A nanobody against a small hydrophilic protein from Streptomyces

The starting design is a nanobody of 118 residues that lies against a helical surface of its target, a small hydrophilic protein from an unclassified Streptomyces. The target sequence may represent just one domain of that protein. All structures and binding effects described here are computed rather than measured, and residues are numbered sequentially along each chain, not by an antibody scheme.

Target: MTMGDEAAQQRKESEQRLLKAEHEVLGRENDLKDALRGDDPEAITRFRERLGEARRGLRNARGALER

Starting design: QVQLQESGGGLVQPGGSLRLSCIASGRIKDPNSRGWFRQVPGKERTFVSGIRADSGVFYYVNSVKGRFTISRDRAKNTVYLQMNSLKPEDTAVYYCAALDRIENSSYWGQGTQVTVSS

Backbone model:
């Protein structure tokens, strides 16, 4: 394994983490939409919090990849 | 107006194959994060696979690894999900999704039914 191979693998892993964070946001947005449609106050509160966490994770993953 | 449109669903026997397509059109500025979710009636919509359209980097949930392949055609703004070795538990409505990284907004297609039955 060369230095170039290690850097390419690290970038691939960082892009995978970003992709996972993006999908987490997508899933939590859908969960919140469903909770609002069902007018379930506990679910609404829970998924608002989880969506906030997912969005922070996305910002972190973007920052790590972009420097 | 942003549109994602799925196609390729249908009825197949166990062990069969289907290829789903998702075309993105309209004013999605950066539809780079693309993916597939699926949903069984009465249950939450769950992640299946995702791909970054620019790099081709991909991810799968464990239950579909080795059987499903995600890919893209950037010129057509289309993402594919090749589904092989289909099982009854893969029966669901499959939705494509995109996250617009610039607008931080998500988009969903209308869904395409996949039914795997003897």
């Amino acid at each position: 394994m060369t230095m170039g191979d290690e850097a390419a693998q690290q970038r691939k892993e960082s892009e995978q983490r970003l992709l996972k964070a993006e999908h987490e946001v997508l899933g939590r947005e859908n969960d919140l939409k469903d909770a609002l449609r069902g007018d379930d106050p506990e679910a609404i509160t829970r998924f608002r919090e989880r969506l906030g966490e997912a969005r922070r994770g996305l910002r972190n993953a973007r920052g790590a990849l972009e420097r | 107006q942003v549109q994602l449109q799925e196609s390729g669903g249908g009825l197949v026997q166990p062990g069969g194959s289907l290829r789903l397509s998702c075309i993105a059109s309209g004013r999605i500025k950066d539809p780079n994060s693309r993916g597939w979710f699926r949903q069984v009636p009465g249950k939450e919509r769950t992640f299946v696979s995702g791909i970054r359209a620019d790099s081709g980097v991909f991810y799968y949930v464990n239950s579909v690894k080795g059987r499903f392949t995600i890919s893209r055609d950037r010129a057509k703004n289309t993402v594919y999900l090749q589904m092989n070795s289909l099982k009854p538990e893969d029966t669901a409505v499959y939705y494509c999704a995109a996250l617009d990284r610039i607008e931080n907004s998500s988009y969903w297609g209308q869904g395409t039914q996949v039914t795997v039955s003897s």

The binder's CDR2 covers one end of the site. Its R52 packs against target E15 and L19 and forms a salt bridge with E22, while S55 hydrogen-bonds to E15. Binder V57 rests on target E15 and Q16, F58 makes a backbone hydrogen bond to Q16, and Y59 lies against K20. In CDR3, L99 meets target E22, S106 meets L26, and N104 hydrogen-bonds to R62.

The framework also takes part. Binder F37, F47 and W108 together cover target H23, L26, G27 and N30, and binder E44 sits near the like charge of target D31. Each variant is made from the current lead, initially this design, and compared with it.

The edit R to V at position 34, in CDR1, is likely to benefit binding. Neither side chain does more than graze target H23, but binder W108 gains contact with target G27. Replacing a long, charged residue with a compact hydrophobic one may let the neighbouring surface settle against the helix, so the effect is probably indirect. This variant becomes the current lead.

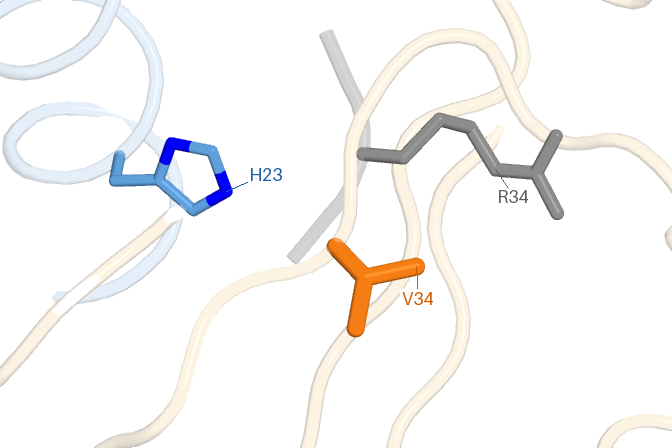
R to V at binder position 34 near target H23, with the old side chain in gray, the new one in orange and target residues in blue. These views use one predicted model apiece and draw its polar contacts as dashes; the discussion ignores those that don't recur across predictions.

For L to R at position 99, in CDR3, the predicted consequence is no real difference in binding. The leucine packs against target E22, whereas the arginine forms a salt bridge with target E29. Target L26 gains contact with binder F37 and loses it with S106. An exposed salt bridge competes with water, and this one may only repay the packing given up. The lead keeps L99.

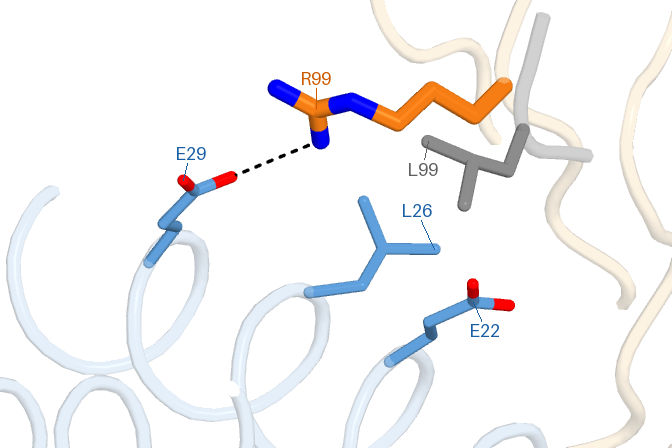
L to R at binder position 99, with target E22, L26 and E29.

With Y to Q at position 59, in CDR2, modelled binding is greatly diminished. The tyrosine lies against target K20, but the glutamine only brushes L19. Binder F47 also loses K20 and W108 loses G27, although F37 picks up target L26 and R52 picks up L18. A broad aromatic ring suits the hydrocarbon stem of a lysine, and a flexible amide seems a poor substitute. The edit is dropped.

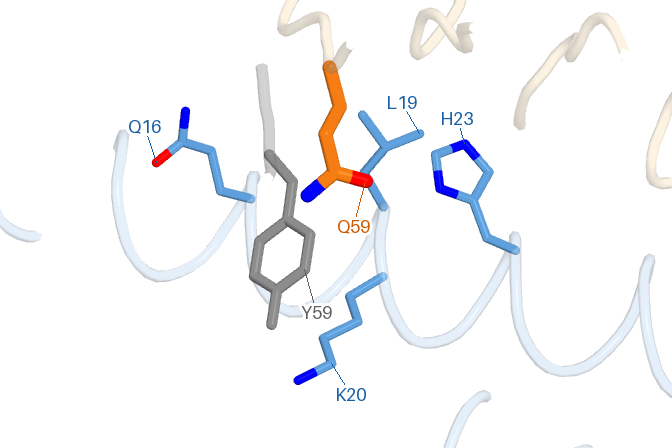
Y to Q at binder position 59, with target Q16, L19, K20 and H23.

Once S to I at position 106, in CDR3, is in the sequence, predicted affinity is much lower. Both residues pack against target L26. Binder N32 gains a hydrogen bond to target E22, but binder F47 and W108 lose their contacts with K20 and G27, respectively. Isoleucine looks a natural partner for leucine, yet its branched bulk may shift the binder enough to loosen the framework contacts. The lead is unchanged.

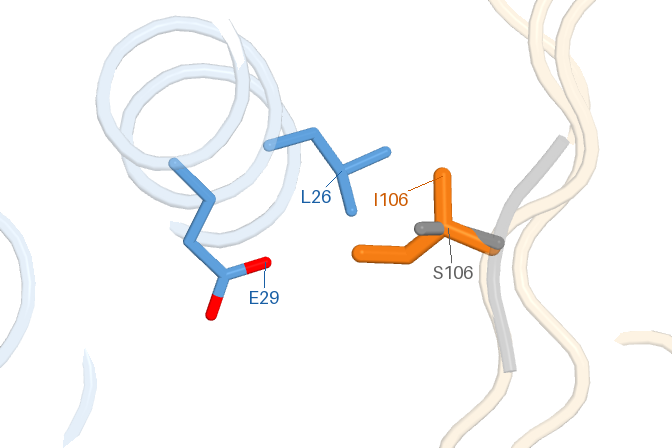
S to I at binder position 106, with target L26 and E29.

The edit A to G at position 97, at the base of CDR3, hurts computed binding severely. The alanine makes only marginal contact with target L26, and the glycine is similarly peripheral to H23 and L26. Binder F37 gains L26, but both F37 and W108 lose target G27. The alanine's methyl group may support these aromatic residues or steady the base of the loop, and it is retained.

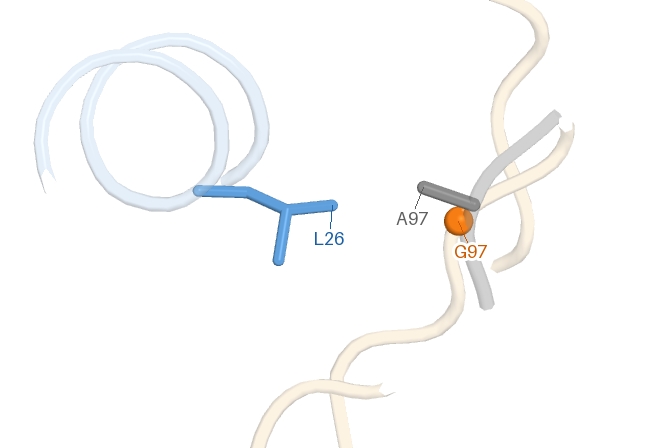
A to G at binder position 97, with target L26.

If G to D at position 35, in CDR1, were made, binding would probably be badly compromised. The glycine sits just within reach of target H23. The variant yields no reliable bound arrangement, so its contacts cannot be described. One plausible cause is that a carboxylate has neither room nor adequate solvation so close to the helix. Glycine stays.

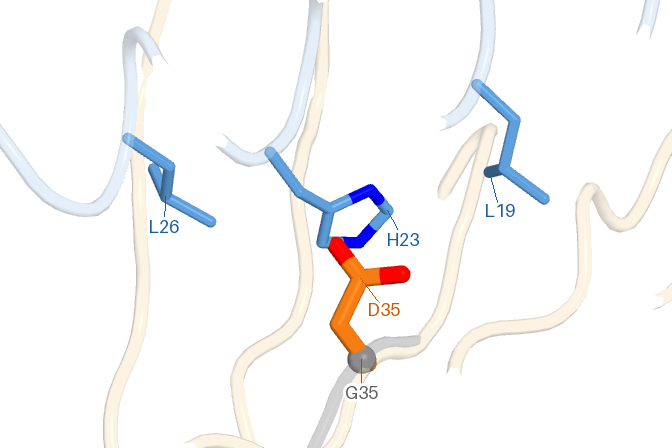
G to D at binder position 35, superimposed on the earlier design's pose, with target L19, H23 and L26.

The edit Y to H at position 59 is likely to be strongly detrimental to binding. Histidine still packs against target K20, and the binder gains contact from F37 to L26 and hydrogen bonds from N104 to R62 and S106 to E29. However, binder F47 loses K20, F37 loses G27, and R45 loses its backbone hydrogen bond to target R28. A smaller, more polar ring apparently cannot hold the surrounding interface as tyrosine does, and the lead keeps Y59.

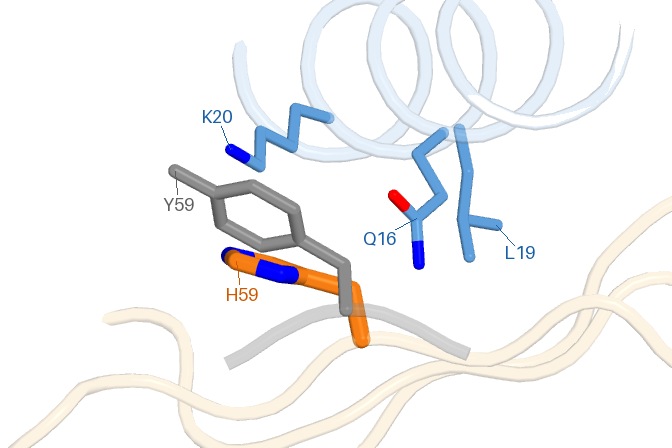
Y to H at binder position 59, with target Q16, L19 and K20.

For S to T at position 106, the predicted consequence is a loss of binding. Threonine packs against target L26 just as serine does, so the contacts do not explain the result. Taken with the larger penalty for isoleucine, it suggests that there is little room here for a branched side chain. The edit is set aside.

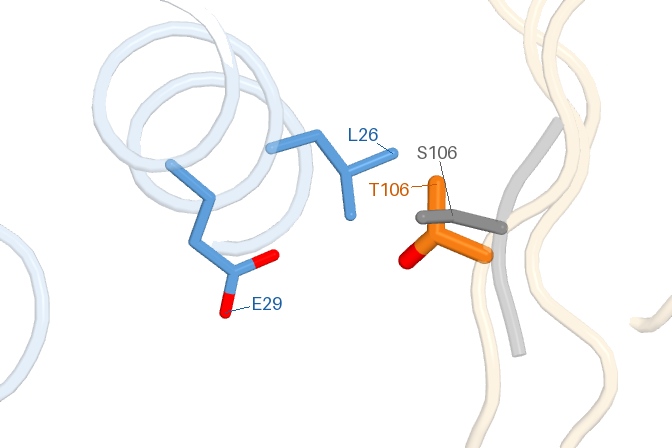
S to T at binder position 106, with target L26 and E29.

With I to W at position 51 and Y to V at position 59, both in CDR2, modelled binding is sharply diminished. Position 51 hardly reaches target L19 with either side chain. V59 packs against target Q16 and L19 instead of K20, and binder E44 loses contact with the target's F47. The result fits the other replacements of Y59, but the bulky tryptophan may share the blame. Neither edit is kept.

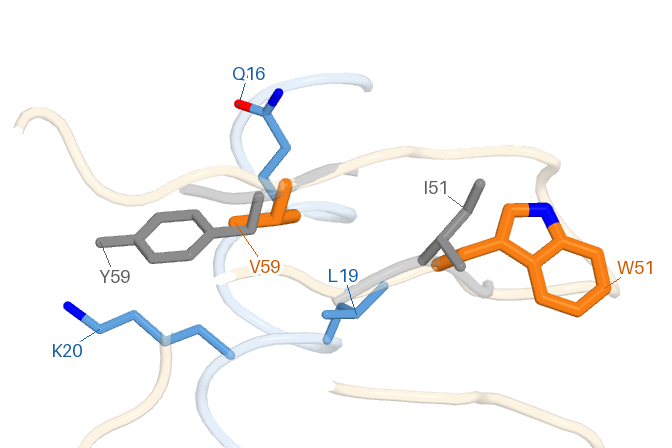
Y to V at binder position 59 and I to W at position 51, with target Q16, L19 and K20.

Once L to E at position 99 and S to D at position 106 are both in the sequence, expected affinity is far lower. The original residues pack against target E22 and L26, respectively, whereas the variant has no dependable modelled placement on the target. Adding carboxylates near target E22 and E29 could cause repulsion, though the two edits cannot be judged separately. Both are discarded.

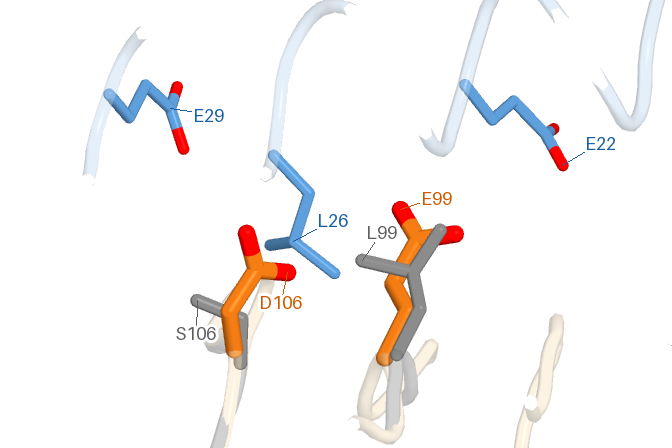
L to E at binder position 99 and S to D at position 106, superimposed on the earlier design's pose, with target E22, L26 and E29.

The edit V to I at position 57, in CDR2, helps computed binding. Both residues pack against target E15 and Q16. Isoleucine keeps the branched shape of valine and adds a carbon, which may cover the hydrocarbon portions of these polar side chains more fully. This variant becomes the current lead.

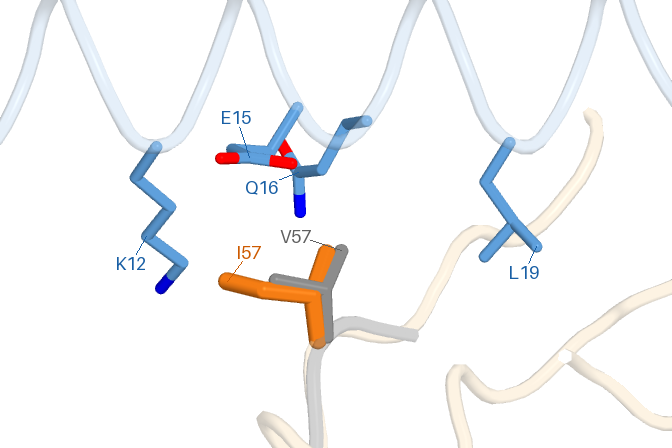
V to I at binder position 57, with target K12, E15, Q16 and L19.

If F to T at position 58 and S to G at position 106 were made together, binding would probably improve. Position 58 keeps its hydrogen bond to target Q16, which uses the backbone and needs no aromatic ring. G106 largely withdraws from target L26. Relief of crowding would agree with the threonine and isoleucine results at 106, but neither edit is tested alone, so the credit belongs to the pair. Both enter the current lead.

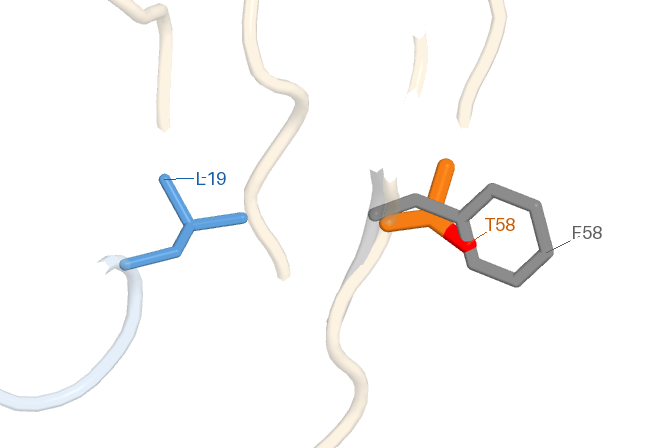
F to T at binder position 58, with target L19.

The edits I to T at position 28, in CDR1, and R to Y at position 52, in CDR2, are together likely to be neutral for binding. Position 28 has no persistent target contact in either form. In the lead, R52 packs against target L19 and forms a salt bridge with E22. Y52 instead packs against E15 and L19 and hydrogen-bonds to E22 and the backbone of L19. The lead is unchanged.

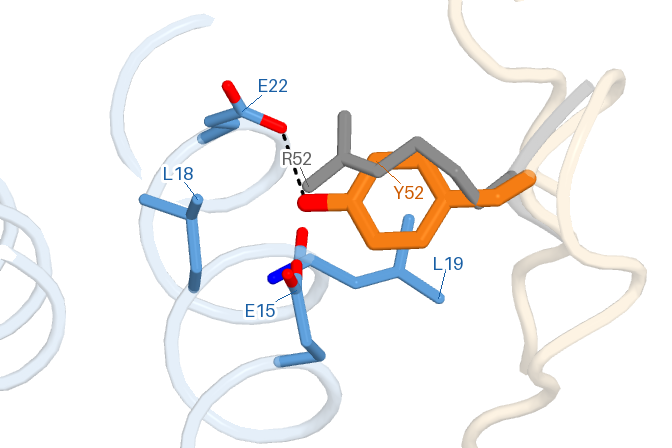
R to Y at binder position 52, with target E15, L18, L19 and E22.

For R to Y at position 52 combined with R to L at position 101, in CDR3, the predicted consequence is no appreciable difference. Y52 makes the same contacts as before. R101 has no lasting contact with the target and L101 only skims target E22, which suggests that this position contributes little directly. The pair is not adopted.

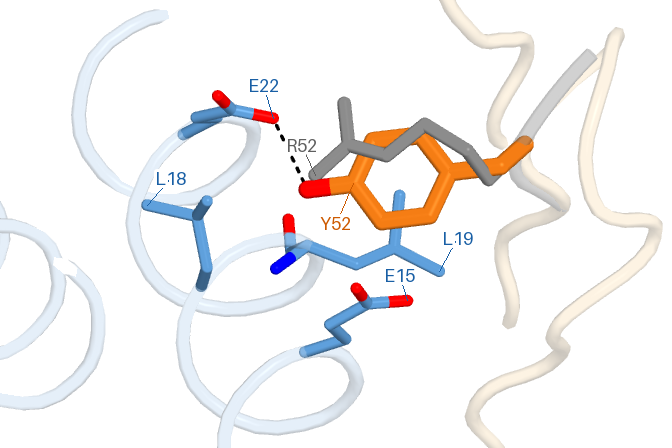
R to Y at binder position 52, from the variant that also carries L101, with target E15, L18, L19 and E22.

With R to Y at position 52 alone, modelled binding is preserved. The tyrosine again trades the salt bridge to target E22 for hydrogen bonds and additional packing against E15. The trade appears to be even, implying that the accompanying edits at 28 and 101 also have little effect. The lead keeps R52.

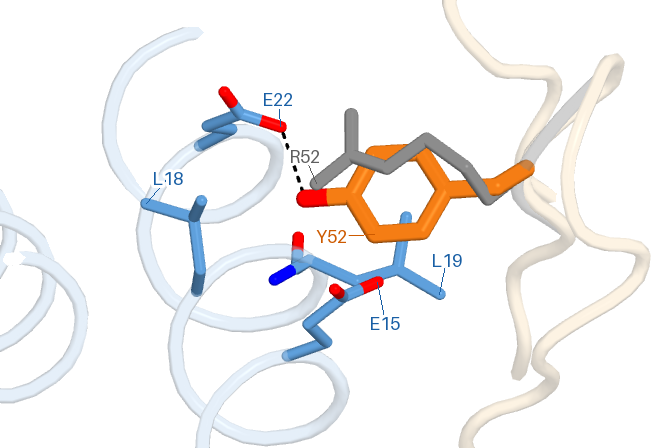
R to Y alone at binder position 52, with target E15, L18, L19 and E22.

Once S to F at position 33, in CDR1, is in the sequence, predicted affinity is much lower. The serine hydrogen-bonds to target H23. Phenylalanine gives up that bond and spreads across target L19, E22, H23 and L26, while binder L99 loses E22. The ring touches more of the target, but it probably crowds a surface that already fits closely. The edit is dropped.

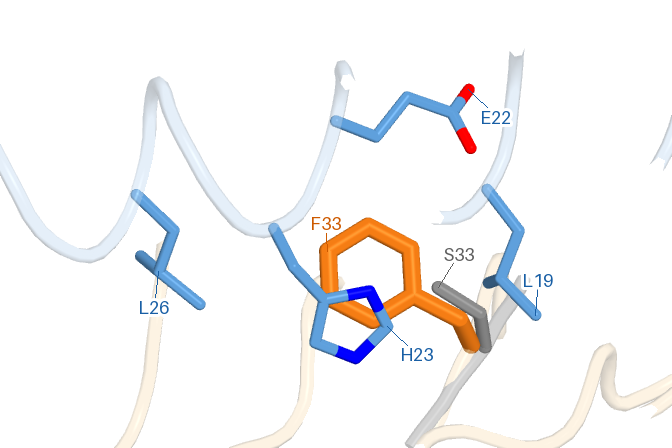
S to F at binder position 33, with target L19, E22, H23 and L26.

The best design overall carries R to V at position 34, V to I at 57, F to T at 58 and S to G at 106. It is predicted to bind far better than the starting design, and its interface is modelled with confidence.

Final design: QVQLQESGGGLVQPGGSLRLSCIASGRIKDPNSVGWFRQVPGKERTFVSGIRADSGITYYVNSVKGRFTISRDRAKNTVYLQMNSLKPEDTAVYYCAALDRIENSGYWGQGTQVTVSS

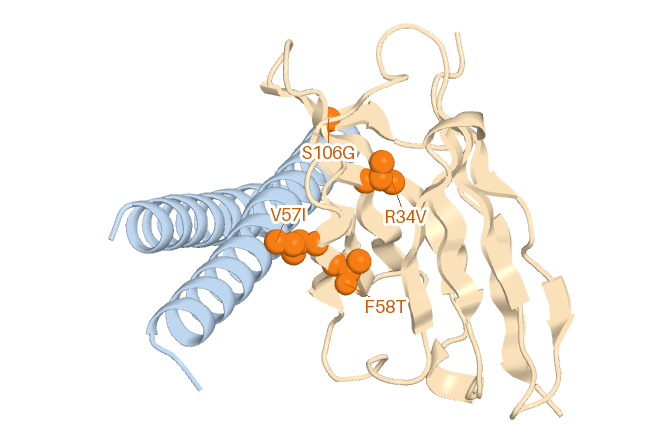
The final complex, with the target in pale blue, the binder in pale orange and the side chains that differ from the start as orange spheres.

The predictions favor a binder that lays aromatic and aliphatic groups along the target helix, with polar contacts at particular points. Binder F37, F47 and W108 cover target K20, H23, L26, G27 and N30. Tyrosine is preferred at binder position 59, against target Q16, L19 and K20, and isoleucine at 57, against K12, E15 and Q16. Binder position 52 can be arginine or tyrosine, both of which cover target L19 and engage E22, and position 99 accepts leucine or arginine.

Among the polar contacts, binder S33 hydrogen-bonds to target H23 and the backbone of T58 to Q16. Binder E44 forms salt bridges with target R28 and R50 despite remaining near D31, and R45 makes backbone hydrogen bonds to R28 and D31, although neither position is varied here.

Close to the helix, the predictions favor compact binder residues: serine at 33, valine at 34, glycine at 35, alanine at 97, and glycine at 106 together with threonine at 58. They argue against a large ring at 33, branching at 106, removal of the methyl group at 97, replacement of Y59, and acidic residues at 35 or at 99 and 106 together. An added contact appears to be worthwhile only when the rest of the interface stays in place.